The target was a bacterial heavy-metal-associated domain-containing protein.

Target sequence: MKENNISRYAEKKENALMETVVLKVSGMETEKDPKKVRRAAKQFEGVSKVTVNQETGEVEVGFEPPATLNVIKLAIEEEGFTVSE

Starting antibody Fv, numbered sequentially along each of its heavy (HC) and light (LC) chains: VH: EVQLQESGPSLVKPSQTLSLTCSVTGDSITSAYWSWIRKFPGNKLEYMGYILRKGKAKYHPSLKSRISITRDTSKNQYYLQLNSVTTEDTATYYCASVQPFVWGAGTTVTVSS VL: DIVLTQSPATLSVTPGDSVSLSCRASQSVGRALHWYQQKSHESPRLLIKYASQSASGIPSRFSGSGSGTDFTLSINSVETEDFGMYFCQQDYWGPVTFGGGTKLEIK

Structure prediction before any mutation:
């Protein structure tokens, strides 16, 4: 009972609070760069989804508090990429 | 729990460099992002910049030409330098962690002849 | 920069009144809008994070609402310790910015 309730609560909380944003990220020139971007964005509690399209530079991020878009952007930029939009 | 304390001079003359220290306890300065924020007379708050976990700094564009944020990881401190100050830089200066901001106590700096 | 406009600039109220403070963003900030209280000679105190989530230890009379561009901080039954300055702050995009503040003062 307790474990099932906690799991269902966590899933409901995540879905209700989750925001999805597409960032434009440039500078992904090597085949390893999408993994660097994904790792940078996923490091924060509250990030649930990161999808990187290296060809378009589009990075889709699903997140909820305590993660914020600004710290995700800063982390991607810290790895040497440029984030717009 | 993270605690931040500002230190530095309370009076700086115009054209000089304002130098402040933030001492951090309760966390390593290499594991988070740290900022400087100031509050002008009249209660206007201005973000000044961050120092990131790898030591790179990001600055508000309006200050970029005269601001420097650096750190000393062995002392668990980070620093603000603001060059060529004028009376318009008179403010209370805060250091703060990010996400969300945990604020230091603040230190008031007056720029006056 | 994203401009945050707070209104009114000043609210004069009697303890026990309920009030609402407004923060309007010049472009969407999603839910990345936070509210702070600052009393004289103190550092800012986080009240509400992410538009509507109460910060730790904050009395239930404080609540927040809104998303995108229009945000409200509500104080239900103002107490004497609530007088002071209230700021909104965004960290959605670009440089972090703050609103100009609303002063809550005793009538």
């Amino acid at each position: 009972m307790k474990e099932n309730n906690i799991s269902r609560y966590a899933e409901k909380k995540e879905n209700a609070l989750m925001e999805t944003v597409v960032l434009k990220v440039s500078g992904m020139e090597t085949e390893k760069d999408p993994k660097k971007v994904r790792r940078a964005a996923k490091q924060f509690e509250g990030v649930s989804k990161v999808t990187v399209n290296q060809e378009t530079g589009e990075v889709e991020v699903g997140f909820e508090p305590p993660a914020t878009l600004n710290v995700i952007k800063l982390a991607i930029e810290e790895e040497g990429f440029t984030v717009s939009e | 729990e993270v605690q931040l304390q500002e230190s530095g001079p309370s009076l700086v003359k115009p054209s000089q460099t304002l130098s402040l220290t933030c001492s951090v306890t309760g966390d390593s300065i290499t594991s988070a992002y740290w900022s400087w924020i100031r509050k002008f007379p009249g209660n206007k708050l201005e973000y000044m910049g961050y120092i990131l976990r790898k030591g790179k700094a990001k600055y508000h564009p309006s200050l970029k030409s005269r601001i420097s944020i650096t750190r000393d990881t062995s002392k668990n401190q980070y620093y603000l330098q603001l060059n060529s100050v004028t009376t318009e830089d008179t403010a209370t200066y805060y250091c703060a962690s990010v996400q969300p901001f945990v604020w230091g106590a603040g230190t008031t700096v007056t720029v006056s002849s | 920069d994203i401009v945050l406009t707070q209104s009114p600039a000043t609210l004069s109220v009697t303890p026990g009144d309920s009030v609402s403070l407004s923060c309007r963003a010049s472009q969407s900030v999603g839910r990345a809008l936070h509210w702070y209280q600052q009393k004289s000679h103190e550092s800012p105190r986080l009240l509400i994070k992410y538009a509507s989530q109460s910060a730790s230890g904050i009395p239930s009379r404080f609540s927040g609402s809104g998303s995108g561009t229009d945000f409200t901080l509500s104080i239900n039954s103002v107490e004497t310790e609530d007088f002071g300055m209230y700021f909104c702050q965004q960290d959605y995009w670009g440089p972090v910015t703050f609103g100009g503040g609303t002063k809550l003062e005793i009538k």

All structures and binding outcomes described here were computed rather than measured.

The first round introduced HC Tyr33Ile/LC Gln53Phe. HC Tyr33 lay against target Phe44, Val71 and Leu74, while LC Gln53 grazed target Leu17 and Pro65. The complex was predicted to form about as readily, and the starting design remained the reference. The isoleucine reached only target Val71 and the phenylalanine settled against target Leu17, so lost and gained hydrophobic contact may have cancelled.

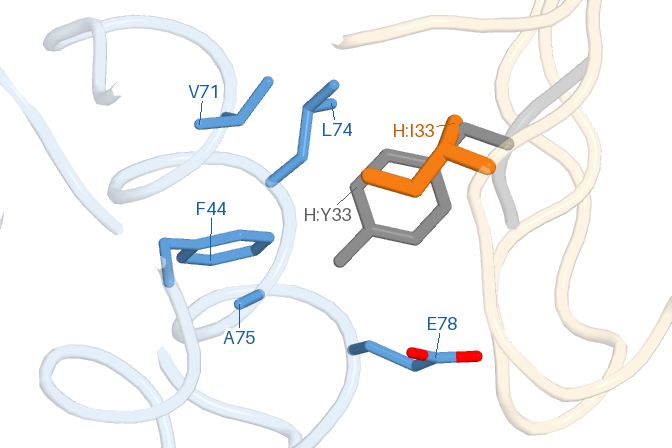
HC Tyr33Ile near target Phe44, Val71 and Leu74, with the old side chain gray, the new one orange and target residues blue. Each close-up shows one of several predicted models, with close polar atoms joined by dashes; some don't hold up in repeat predictions, and the text doesn't count them.

In HC Arg53Ser/LC Tyr50Arg, the original arginine hydrogen-bonded to target Gln43, and the tyrosine covered target Pro65, Pro66 and Thr68, bonding to the Pro66 backbone. The reference was predicted to remain the better binder. The serine bonded to target Glu78 but missed Gln43, and the new arginine touched only target Pro65. A flat ring probably suited this proline-rich loop better than a flexible, charged chain.

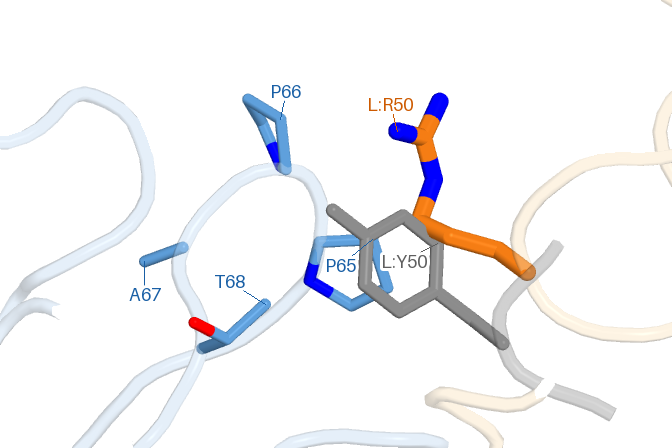
LC Tyr50Arg beside target Pro65, Pro66 and Thr68.

The LC Asp91Ser/Tyr92Phe variant altered an aspartate that brushed target Thr68 and Asn70 and a tyrosine resting on target Leu69. It was modelled as a far weaker binder and was discarded. No reliable pose emerged, so contacts could not show whether the lost carboxylate or the lost hydroxyl mattered.

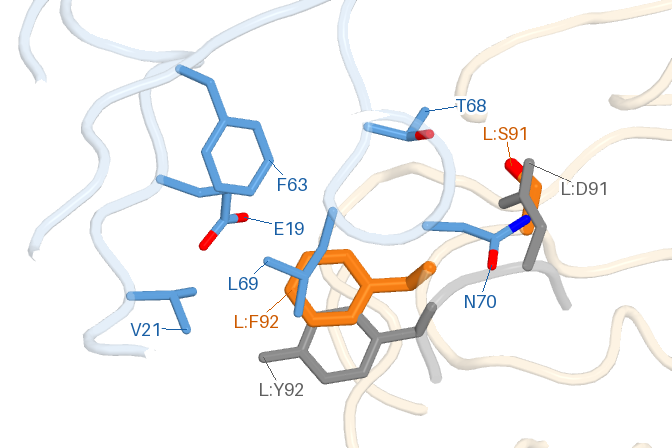
LC Asp91Ser/Tyr92Phe near target Thr68, Leu69 and Asn70.

HC Tyr33Asp/LC Asp91Tyr replaced the ring over target Phe44, Val71 and Leu74, along with the aspartate near target Asn70. The pair seemed to hurt predicted binding severely and was dropped. No dependable structure was obtained, although charge on a hydrophobic patch and crowding at LC 91 were both plausible causes.

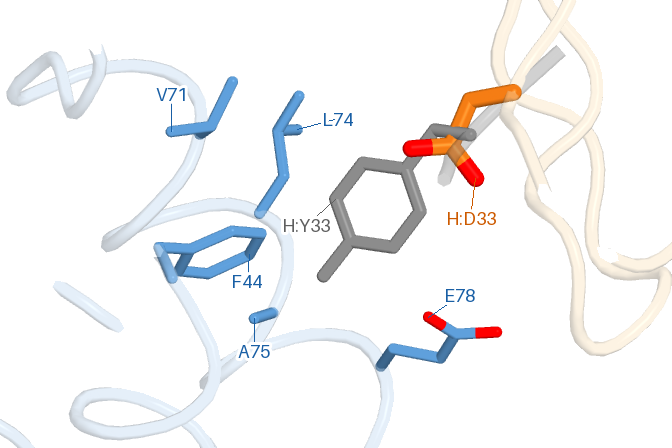
HC Tyr33Asp facing target Phe44, Val71 and Leu74.

Next came HC Lys54Tyr/LC Asp91Ser. The lysine contacted target Glu78 and formed a salt bridge with Glu79, and the aspartate lay near target Thr68 and Asn70. Computed affinity turned out far lower, leaving the reference unchanged. The pose was again uncertain. Losing the salt bridge may have contributed, but every replacement of LC Asp91 had now accompanied a collapse, suggesting that it mattered more than its light contacts implied.

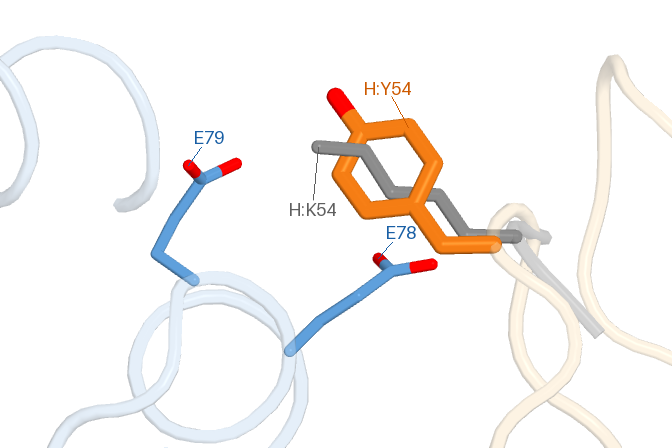
HC Lys54Tyr beside target Glu78 and Glu79.

HC Tyr33Trp/Leu52Val changed two residues that both touched target Leu74, the leucine also meeting target Glu78. This variant was expected to bind less tightly and was set aside. The tryptophan contacted target Phe44, Ala75 and Glu78, but neither new residue reached Leu74. Hydrogen bonds from HC Tyr50 to target Asn70 and from HC Gln99 to the target Pro66 backbone also vanished, suggesting that the altered shapes had shifted the heavy chain.

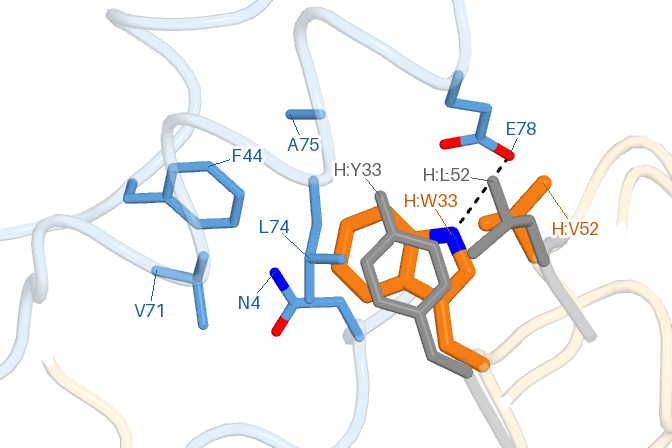
HC Tyr33Trp/Leu52Val near target Phe44, Leu74, Ala75 and Glu78.

HC Tyr33Phe/LC Gly94Arg removed the hydroxyl from the ring on target Phe44, Val71 and Leu74, and added a side chain where glycine had skimmed target Asn70 and Lys73. The complex was predicted to form more readily, and this design became the reference. The phenylalanine kept the tyrosine's contacts and added target Ala75. The arginine formed salt bridges with target Glu77 and Glu85, despite lying near the positive Lys73, while neighbouring LC Trp93 lost target Leu23 and Leu69. Either mutation could have supplied the gain.

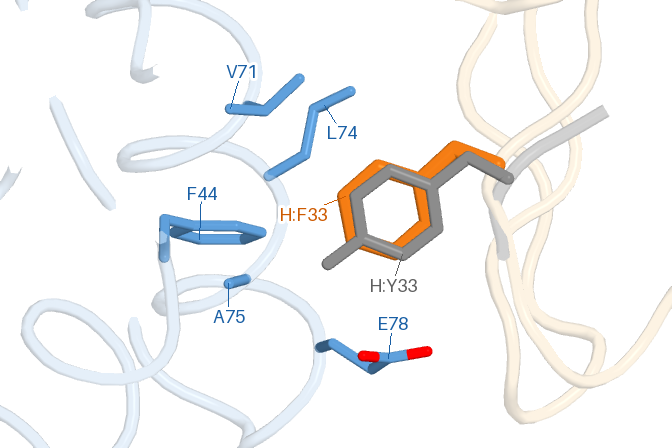
HC Tyr33Phe against target Phe44, Val71, Leu74 and Ala75.

LC Tyr92Phe/Arg94Gly followed. The tyrosine touched target Val21 and Leu69 and made a backbone hydrogen bond to Lys73, while the arginine paired with target Glu77 and Glu85. The reference was predicted to outperform this variant and was kept. The phenylalanine preserved the packing but not the hydrogen bond, and glycine gave up the salt bridges, losses that apparently went uncompensated in this background.

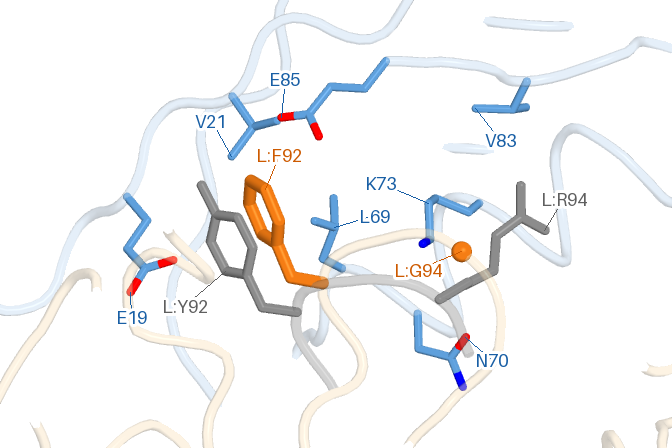
LC Tyr92Phe/Arg94Gly near target Val21, Leu69, Lys73 and Glu85.

The HC Leu52Ile/Arg53Tyr variant replaced a leucine on target Leu74 and Glu78, and an arginine that bonded to target Gln43 and now formed a salt bridge with Glu78. It was modelled as much the weaker binder and was not retained. Without a trustworthy pose, the loss of positive charge beside an acidic helix was only a possible explanation.

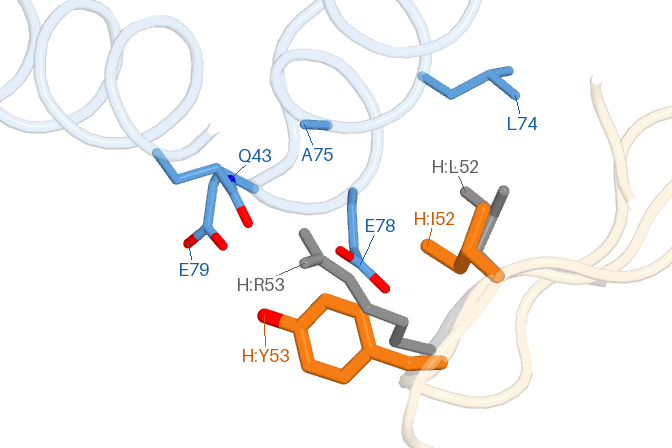
HC Leu52Ile/Arg53Tyr laid onto the earlier design's pose, near target Gln43, Leu74 and Glu78.

LC Ala32Asp/Gln53Trp changed an alanine with no stable target contact and a glutamine that only skirted target Leu17 and Pro65. The pair appeared to help predicted binding and was carried into the reference. The aspartate met target Thr68 and hydrogen-bonded to the Leu69 backbone, the tryptophan lay on target Pro65 and Pro66, and LC Asp91 gained a bond to target Thr68. Both underused positions had acquired fitting partners, a backbone amide for the carboxylate and prolines for the ring, though their contributions could not be separated.

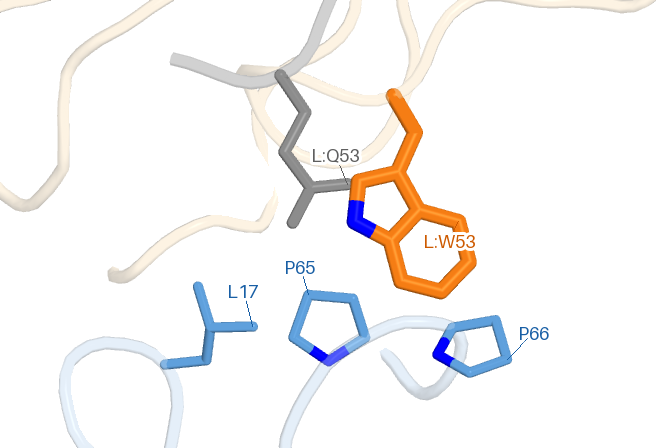
LC Gln53Trp beside target Leu17, Pro65 and Pro66.

In HC Tyr50Ala/LC Gly30Asn, the tyrosine had rested on target Leu74 and the glycine had scarcely reached target Glu19. Computed affinity came out lower, so the reference stood. The asparagine hydrogen-bonded to target Glu19, but the alanine made no lasting contact. A peripheral polar bond probably could not repay the lost hydrophobic cover.

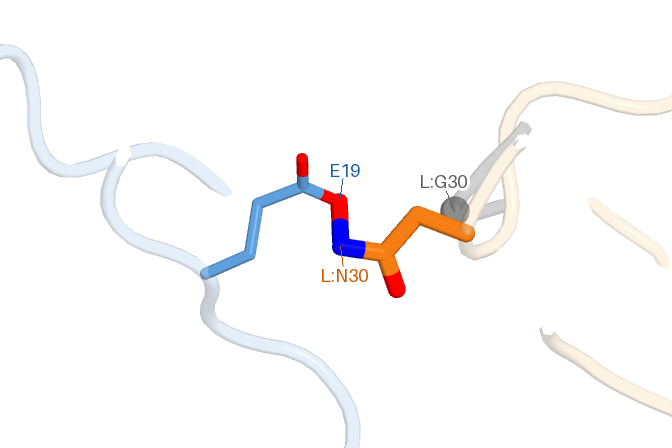
LC Gly30Asn next to target Glu19.

HC Arg53Glu/LC Tyr92Met exchanged the arginine engaging target Gln43 and Glu78, and the tyrosine then contacting target Glu19, Leu69 and Lys73. The variant was expected to bind far less tightly and was abandoned. It could not be placed with confidence, but a glutamate facing target Glu78 would plausibly have been repelled.

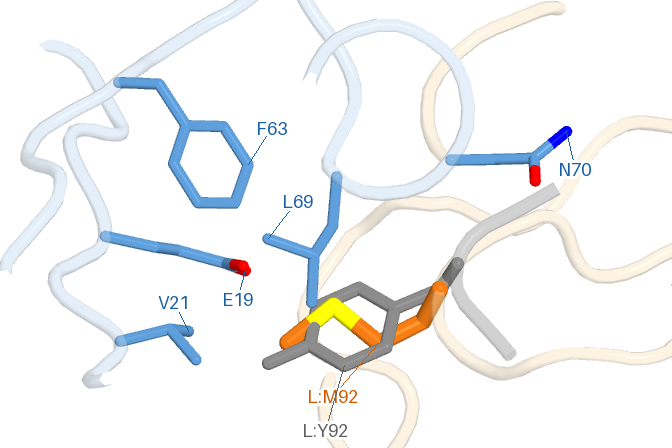
LC Tyr92Met near target Glu19, Val21 and Leu69.

LC Tyr92Phe/Arg94Gly was then applied to the reference carrying LC Asp32 and Trp53. Here the tyrosine bonded to target Glu19 and Lys73 and touched Leu69, and the arginine still paired with target Glu77 and Glu85. The complex was predicted to form more readily, making this the new reference. The phenylalanine packed against target Val21 and Leu69, and its backbone bonded to that of Asn70. LC Asp91 gained a bond to target Asn70, and LC Trp93 recovered target Leu23 and Leu69. Since the same pair had lowered predicted binding earlier, LC Asp32, Trp53 or both probably let the loop seat closely enough to outweigh the lost salt bridges.

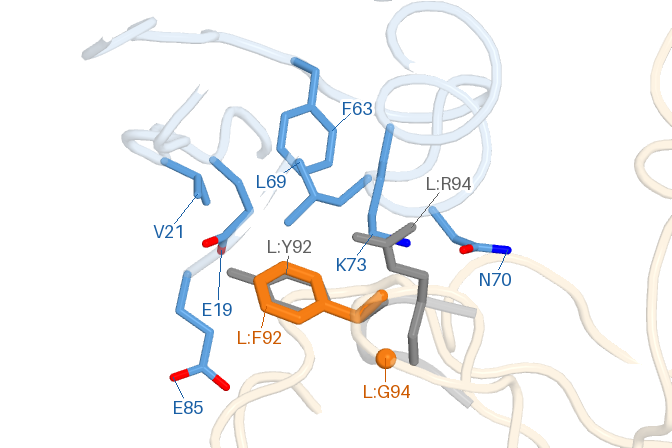
LC Tyr92Phe/Arg94Gly near target Val21, Leu69, Asn70 and Lys73.

HC Phe33Leu/Arg53His altered the ring spanning target Val71, Leu74, Ala75 and Glu78, and the arginine holding target Gln43 and Glu78. The reference was predicted to remain by far the better binder. The leucine touched only target Phe44 and Val71, and the histidine kept the Gln43 bond without the salt bridge. LC Trp93 also lost target Leu23 and Val83, suggesting that the disturbance spread across the interface.

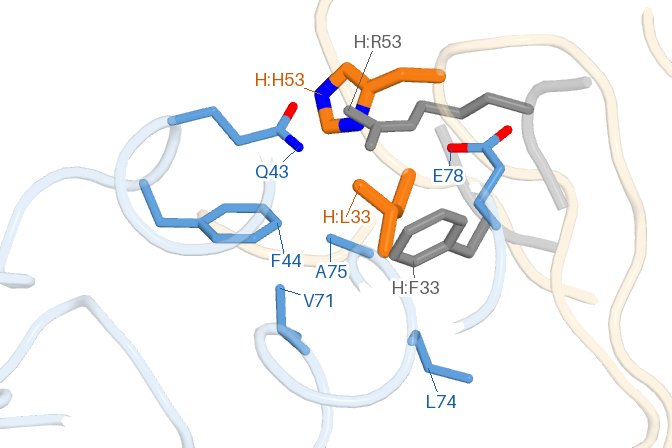
HC Phe33Leu/Arg53His near target Gln43, Phe44, Val71 and Glu78.

The LC Asp32Thr/Tyr50Phe variant changed two residues that touched target Thr68 and bonded to the target backbone, at Leu69 and Pro66 respectively. It was modelled as the weaker binder and was not adopted. Both replacements kept their packing but lost those bonds, and LC Asp91 lost its bonds to target Thr68 and Asn70. Shape alone seemed insufficient along this stretch.

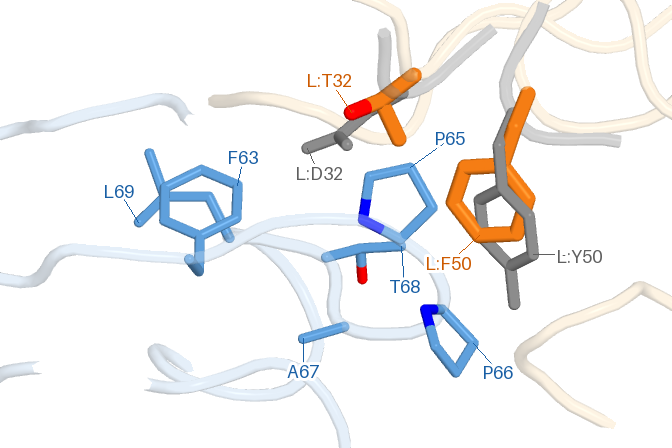
LC Asp32Thr/Tyr50Phe along target Pro65, Pro66, Thr68 and Leu69.

The best design overall carried HC Tyr33Phe and LC Ala32Asp/Gln53Trp/Tyr92Phe, with LC 94 restored to glycine. It had a confidently modelled interface and was predicted to bind far better than the starting antibody.

Final sequence: VH: EVQLQESGPSLVKPSQTLSLTCSVTGDSITSAFWSWIRKFPGNKLEYMGYILRKGKAKYHPSLKSRISITRDTSKNQYYLQLNSVTTEDTATYYCASVQPFVWGAGTTVTVSS VL: DIVLTQSPATLSVTPGDSVSLSCRASQSVGRDLHWYQQKSHESPRLLIKYASWSASGIPSRFSGSGSGTDFTLSINSVETEDFGMYFCQQDFWGPVTFGGGTKLEIK

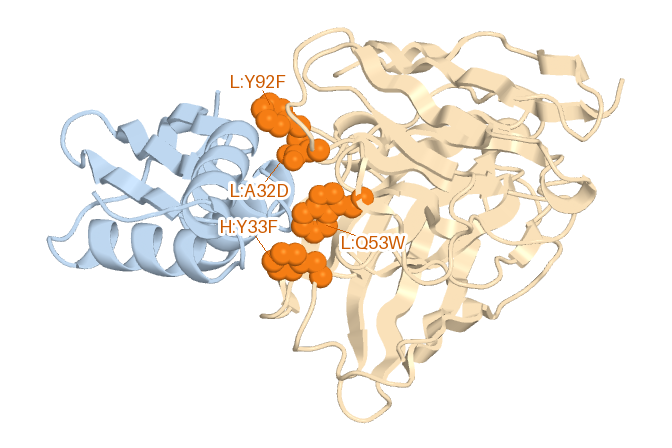
The whole final complex, with the target pale blue, the binder pale orange and side chains differing from the start as orange spheres.

Because mutations came in pairs, preferences at single positions remained inferences. On the heavy chain, the predictions favored hydrophobic cover of the target helix around Val71 and Leu74 by HC Phe33, Tyr50 and Leu52. They also favored positive side chains, HC Arg53, Lys54 and Lys58, opposite target Glu78, Glu79 and Glu77 respectively. On the light chain, they favored aromatic LC Tyr50 and Trp53 over the target's proline loop, and LC Phe92 and Trp93 against the hydrophobic surface formed by target Val21, Leu23, Leu69 and Val83. Hydrogen bonds from LC Asp32, Tyr50 and Asp91 and from HC Gln99 secured the target segment from Pro66 to Asn70.

The predictions argued against replacing HC Arg53 or LC Asp91, putting charge at HC 33, shortening HC Tyr50 or Leu52, and removing the polar groups that bonded to the target backbone. At LC 94, glycine together with LC Phe92 was preferred to the salt-bridging arginine only once LC Asp32 and Trp53 were in place.